Tuning a helical minibinder against a Streptomyces maturation protease

The starting design is a 79-residue minibinder that lays two helices against the nickel-type superoxide dismutase maturation protease from Streptomyces. All structures and binding outcomes here are computed predictions, not lab measurements.

Target sequence: MTEPGREPREARVPLGIAEVTGPSMYPTLKHGDRLLVQYRAPVKAGDVAVLKHPLQQDLLIVKRLVERRDGGWWVLGDNPAAEGDSRLFGTVPDELLLGRVRGRYRPRTEDHRSVRATAAWLASAVRPVLADRSVSRRLRAR

Starting binder: DKIENLIIIIFFFFREEFQELKEELKKKKNDKKLKELERFKDEFYYFVSEFLDDGPSKEEISEFFFKFLFKFKKLSKYQ

On the binder's first helix, Ile8, Ile9, Phe11 and Phe12 cover a largely hydrophobic target surface that includes Leu15, Ile17, Leu36 and Val126. The second helix runs along target Val13, Pro14 and Leu15 and hydrogen bonds to target Gln38. Acidic binder residues pair with the target's Arg12, Arg34 and Arg102. Each variant is built from, and compared with, the working design, meaning the best so far. All mutations are in the binder.

The first variant changes asparagine 5 to histidine and isoleucine 8 to leucine, and predicted affinity rises. Asn5 only rested against target Pro128, whereas histidine also reaches Ala123 and Arg127 and hydrogen bonds to the backbone of Ala123 and Val126. Leu8 stays on target Gly103 and Pro128 and trades Val126 for Arg102. The new hydrogen bonds may anchor this end of the helix, though either mutation could be responsible. Both are carried forward.

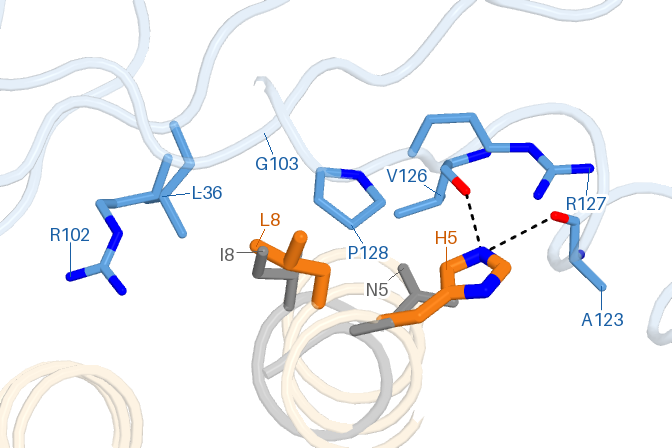
Isoleucine 8 to leucine and asparagine 5 to histidine near target Gly103, Ala123, Val126 and Pro128, with old side chains gray, new ones orange and target residues blue. These views use one predicted model apiece and draw its polar contacts as dashes; the text counts only contacts that most of the models share.

Combining phenylalanine 13 to tryptophan, glutamate 38 to serine and valine 48 to proline is likely a major setback. The variant cannot be placed on the target with confidence. Previously Phe13 touched target Leu122, Glu38 paired with Arg12, and Val48 sat on Leu15. Proline lacks the backbone hydrogen a helix needs, making it my main suspect, though it is never tested alone.

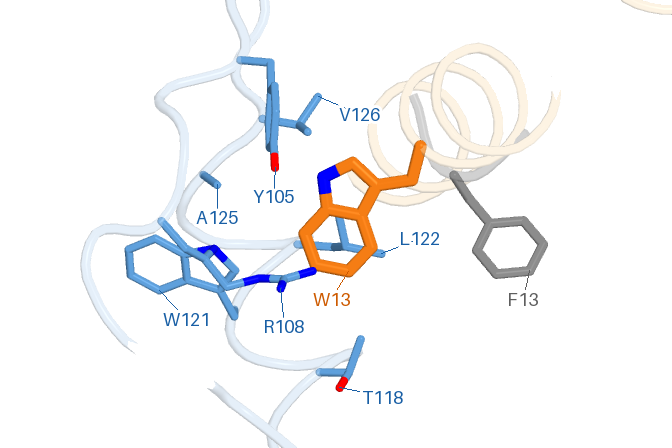
Phenylalanine 13 to tryptophan, overlaid on the earlier pose near target Trp121, Leu122 and Val126.

For histidine 5 to tyrosine, leucine 8 to valine and glutamate 38 to glutamine, the predicted result is a setback. Tyr5 still hydrogen bonds to the target, but no longer to the Val126 backbone. The shorter Val8 touches target Val126 but leaves Arg102, Gly103 and Pro128. Neutral Gln38 gives up the salt bridge to target Arg12, and binder Asp42 loses its own too. New contacts elsewhere apparently fail to compensate.

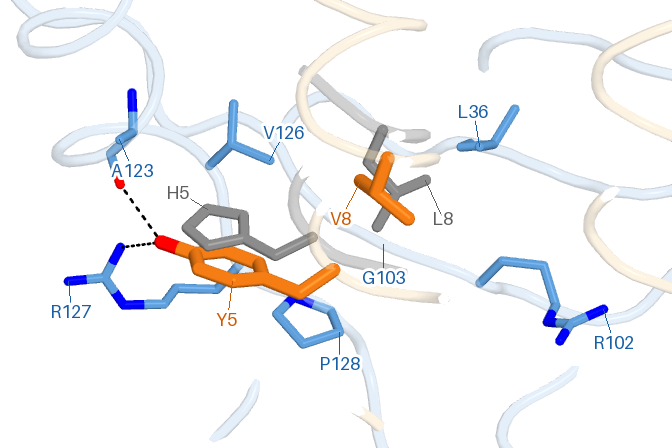
Histidine 5 to tyrosine and leucine 8 to valine near target Gly103, Ala123, Val126 and Pro128.

When it comes to arginine 15 to histidine and lysine 35 to glutamate, modelled binding gets better. Binder Arg15 lay on target Ile17 but put a positive charge near target Arg6. Histidine, mostly neutral, keeps the packing and plausibly relieves the repulsion. Position 35 has no lasting target contact either way, although an acid there may suit this arginine-rich target. Both mutations join the working design.

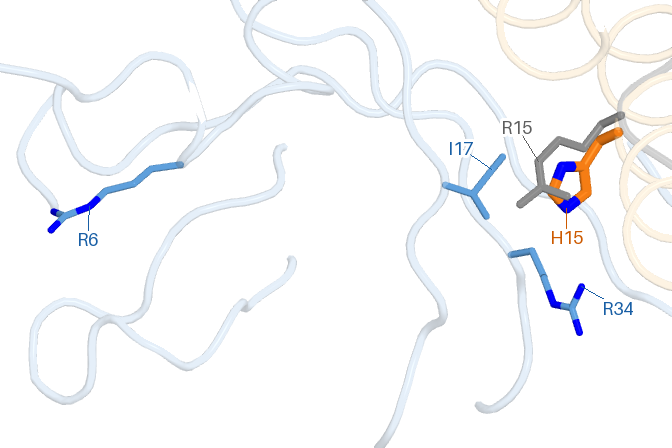
Arginine 15 to histidine near target Arg6, Ile17 and Arg34.

With leucine 8 to isoleucine and leucine 52 to phenylalanine, predicted affinity falls. Ile8 returns to target Val126 and lets go of Arg102. Phe52 spreads onto target Leu36 and Gln38 but loses leucine's backbone hydrogen bond to Arg102, and binder Phe13 comes off target Leu122. The larger ring may shift how the helices sit, or undoing the leucine at position 8 may be the cost.

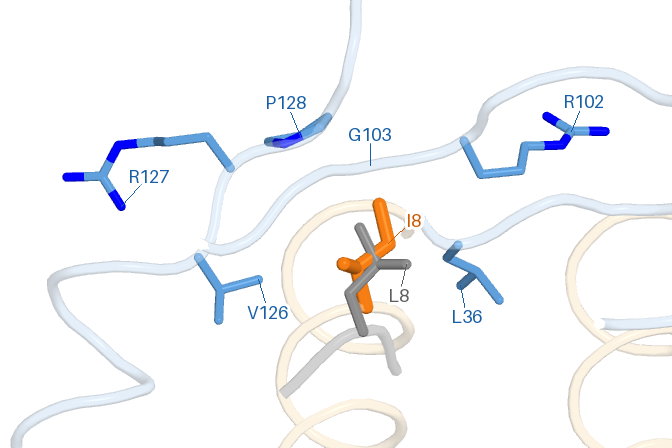
Leucine 8 to isoleucine near target Arg102, Gly103, Val126 and Pro128.

Changing glutamate 4 to phenylalanine, glutamate 16 to leucine and aspartate 53 to asparagine is likely an improvement. Phe4 replaces a salt bridge to target Arg102 with packing against Arg102 and Pro128. Leu16 keeps glutamate's contact with target Tyr105 and adds Val115. Asn53 also gives up a salt bridge to Arg102 but retains the hydrogen bond to target Gln38, while binder Gln19 gains one to target Arg34. Covering nonpolar surface seems worth more here than those exposed charge pairs. All three are kept, with the credit shared.

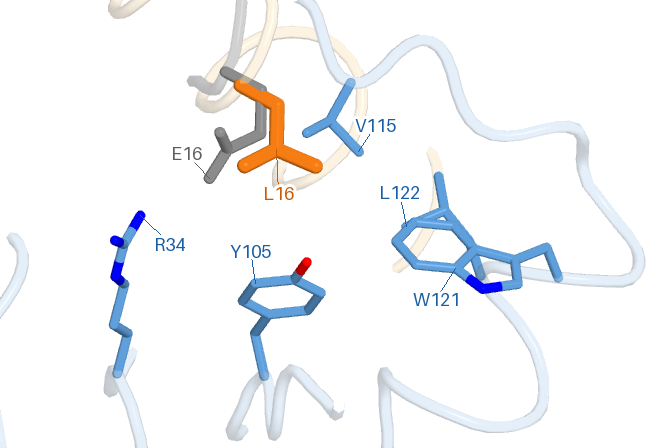
Glutamate 16 to leucine near target Arg34, Tyr105 and Val115.

Taken together, isoleucine 9 to valine, leucine 16 to glutamate and serine 49 to alanine come out as a computed setback. Val9 no longer reaches target Leu122. Glu16 pairs with target Arg34 but abandons Val115, and binder Gln19 loses its bond to Arg34. Ala49 still sits on target Pro14 and Leu15 but makes none of serine's hydrogen bonds to Gln38. The salt bridge from binder Asp42 to target Arg12 also goes, so one new charge pair is set against several losses.

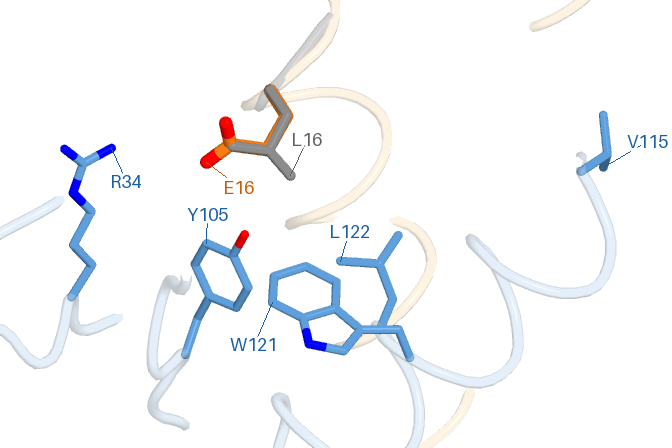
Leucine 16 to glutamate near target Arg34, Tyr105 and Val115.

As for histidine 5 to phenylalanine, histidine 15 to glutamate and leucine 52 to phenylalanine, predicted binding gets worse. Phe5 packs well, but its ring cannot hydrogen bond to the target's Val126 backbone. Glu15 stays on target Ile17 yet loses the bond that His15 now makes to Arg34, and forms no salt bridge instead. Phe52 again reaches target Leu36, while binder Ser49 loses its backbone bond to Gln38. The lost hydrogen bonds are a reasonable explanation.

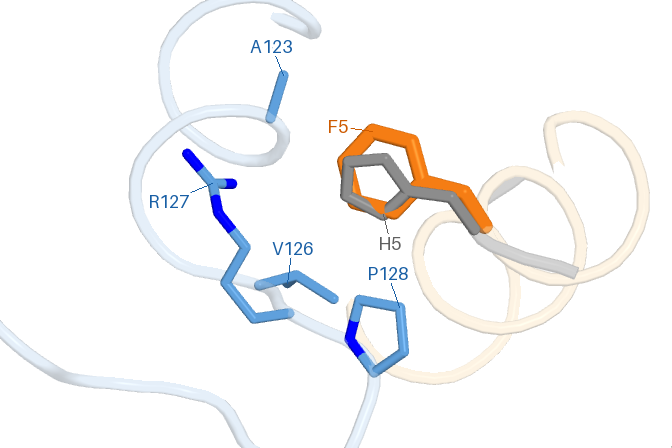
Histidine 5 to phenylalanine near target Ala123, Val126 and Pro128.

Mutating phenylalanine 12 to serine and tyrosine 45 to methionine makes predicted affinity fall sharply. Phe12 sits centrally, against target Arg34, Leu36, Arg104, Tyr105 and Val126, while serine only grazes the surface. Binder His5, Leu16 and Glu17 lose contacts as well. Met45 keeps tyrosine's hold on target Leu15 and adds Val13, so the hole left at position 12 looks the likelier cause.

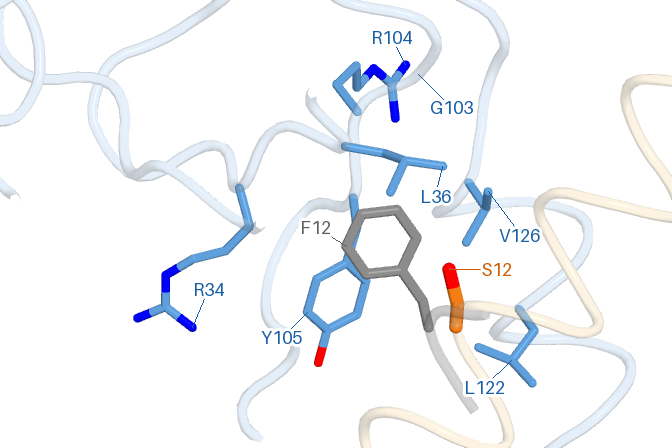
Phenylalanine 12 to serine near target Arg34, Leu36, Tyr105 and Val126.

Pairing isoleucine 9 to valine with serine 57 to threonine is likely a wash. The smaller Val9 keeps target Val126 but releases Leu122 and Ala123, and position 57, in a loop, makes no steady contact either way. Binder Glu17 and Glu20 lose their salt bridges to target Arg116, while His5 gains a bond to Arg127 and Leu16 touches Trp121. Valine seems tolerable, which points the earlier setback containing it toward positions 16 and 49. The working design stays.

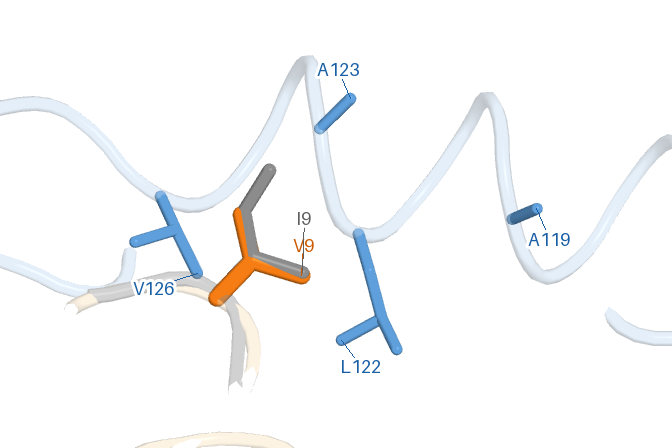
Isoleucine 9 to valine near target Leu122, Ala123 and Val126.

The prediction for phenylalanine 4 to arginine with leucine 8 to arginine is a severe setback. No reliable pose emerges. Phe4 and Leu8 had covered target Arg102, Gly103 and Pro128, and putting positive charges on a snug patch flanked by target Arg102 and Arg127 probably adds repulsion to lost packing.

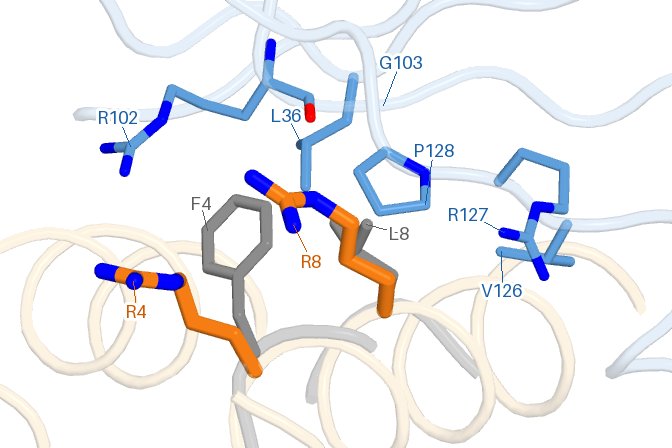
Leucine 8 to arginine and phenylalanine 4 to arginine, overlaid on the earlier pose near target Arg102, Gly103, Arg127 and Pro128.

Turning to isoleucine 9 to valine with glutamate 20 to lysine, modelled binding stays about where it was. Val9 again retains only target Val126, and binder Leu16 again picks up Trp121. Lys20 makes no steady contact, and the salt bridges from binder positions 17 and 20 to target Arg116 disappear. Since even a charge reversal passes quietly, those pairs probably contribute little. Neither mutation is kept.

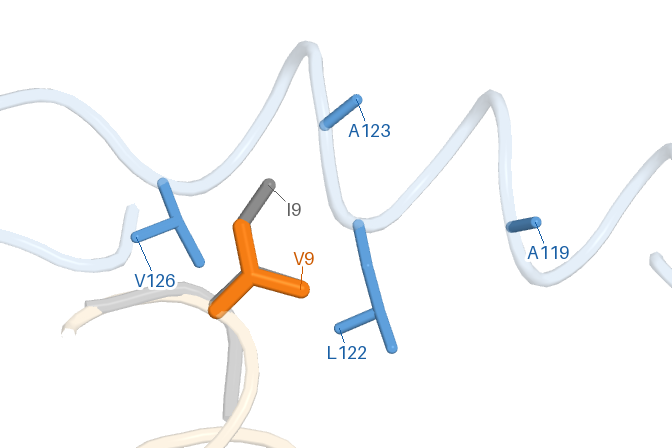
Isoleucine 9 to valine near target Ala119, Leu122, Ala123 and Val126.

With histidine 15 to leucine and glutamate 20 to phenylalanine, predicted affinity drops steeply. Leu15 keeps target Ile17 but cannot hydrogen bond to Arg34, and binder Phe12 loses Arg34 too. Phe20 finds no partner, and the salt bridges to target Arg116 go. Losing those was harmless before, so I suspect the missing histidine or the exposed ring, though the contacts do not fully explain so large a drop.

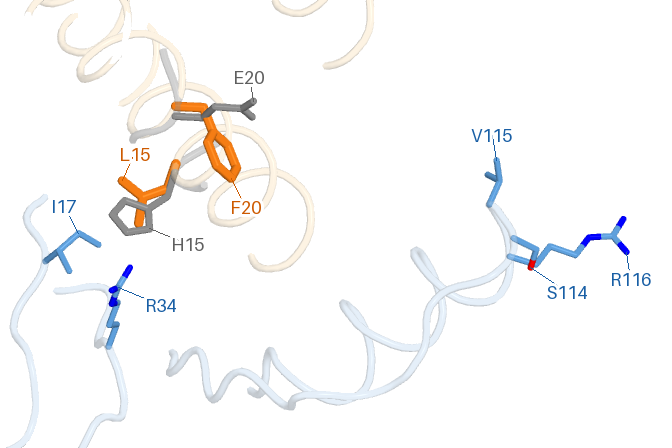
Glutamate 20 to phenylalanine and histidine 15 to leucine near target Ile17, Arg34 and Arg116.

Changing phenylalanine 11 to leucine and leucine 52 to phenylalanine is likely a large setback. Phe11 spanned target Leu15, Ile17 and Leu36, but leucine reaches only Leu36. Phe52 extends onto target Leu15 and Leu36, while binder Ser49 loses its hydrogen bonds to Gln38 and binder Glu38 its salt bridge to Arg9. A ring at position 52 apparently cannot stand in for the one at 11.

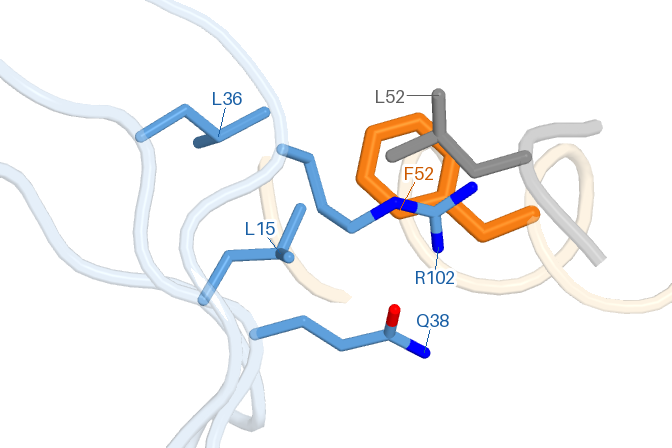
Leucine 52 to phenylalanine near target Leu15, Leu36, Gln38 and Arg102.

For leucine 16 to tyrosine and aspartate 42 to glutamine, the computed verdict is a setback. Tyr16 keeps target Tyr105 but misses Val115, and binder Gln19 loses Arg34. Asp42 paired with target Arg9 and Arg12 and rested on Val13, whereas neutral glutamine merely brushes Val13. Binder Glu38 also lets go of Arg9. Either the poorer fit or the missing charge could account for it.

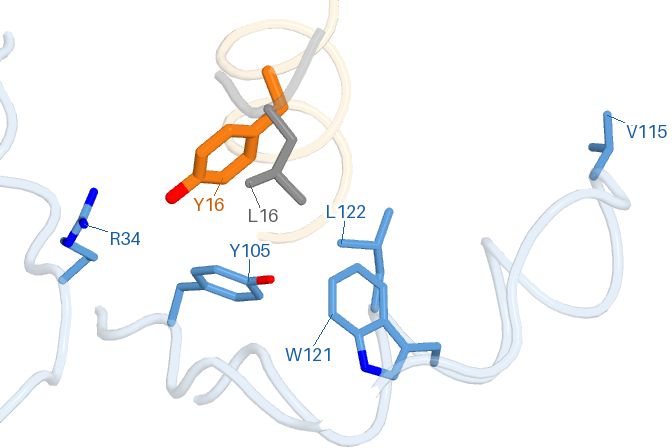
Leucine 16 to tyrosine near target Arg34, Tyr105 and Val115.

When it comes to glutamate 17 to aspartate, aspartate 42 to glycine and tyrosine 46 to phenylalanine, predicted binding gets worse. The shorter Asp17 no longer reaches target Arg116, and position 46 only skims target Pro14 with either ring. Gly42 loses target Arg9, Arg12 and Val13 and may also loosen the helix, making it the likeliest contributor.

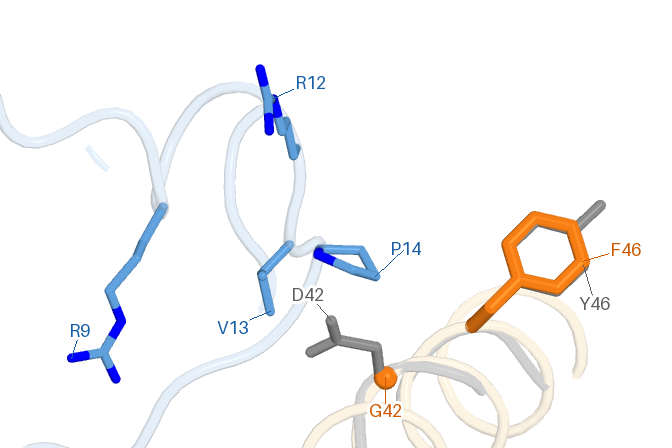
Aspartate 42 to glycine and tyrosine 46 to phenylalanine near target Arg9, Arg12, Val13 and Pro14.

The best design overall is therefore the sixth variant, carrying Phe4, His5, Leu8, His15, Leu16, Glu35 and Asn53. It is predicted to bind far better than the start, with a confidently modelled interface.

Final binder: DKIFHLILIIFFFFHLEFQELKEELKKKKNDKKLEELERFKDEFYYFVSEFLNDGPSKEEISEFFFKFLFKFKKLSKYQ

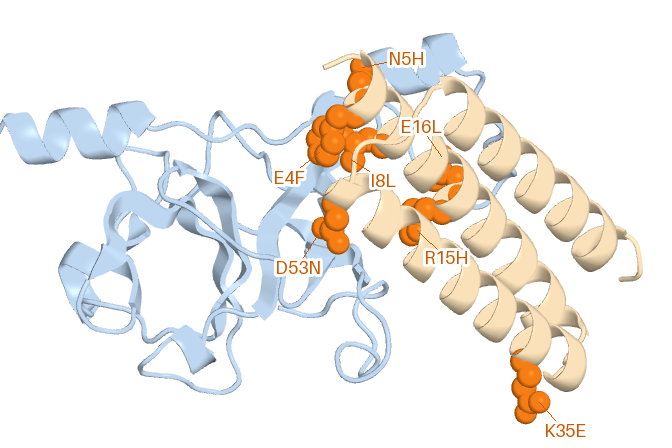
The final complex, with the target pale blue, the binder pale orange and side chains that differ from the start as orange spheres.

What the predictions favor against this target is a hydrophobic first helix edged with hydrogen bonds, bearing in mind that no mutation was tested alone. Binder positions 11 and 12 want aromatic rings over target Leu15, Ile17, Leu36 and Val126. Phenylalanine at 4 and leucine at 8 suit the patch around target Pro128, and leucine at 16 suits Tyr105 and Val115. Histidines at 5 and 15 both pack and hydrogen bond, to the target's Val126 backbone and Arg34 respectively. Position 9 accepts isoleucine or valine, and the salt bridges to target Arg116 look optional.

On the second helix, the predictions favor acids at 38 and 42 facing target Arg9 and Arg12, serine at 49 and asparagine at 53 for target Gln38, and leucine at 52, where every variant with phenylalanine fared worse. They argue against positive charges at 4 and 8, smaller side chains at 11 and 12, swapping the histidines for purely hydrophobic residues, and proline or glycine within this helix.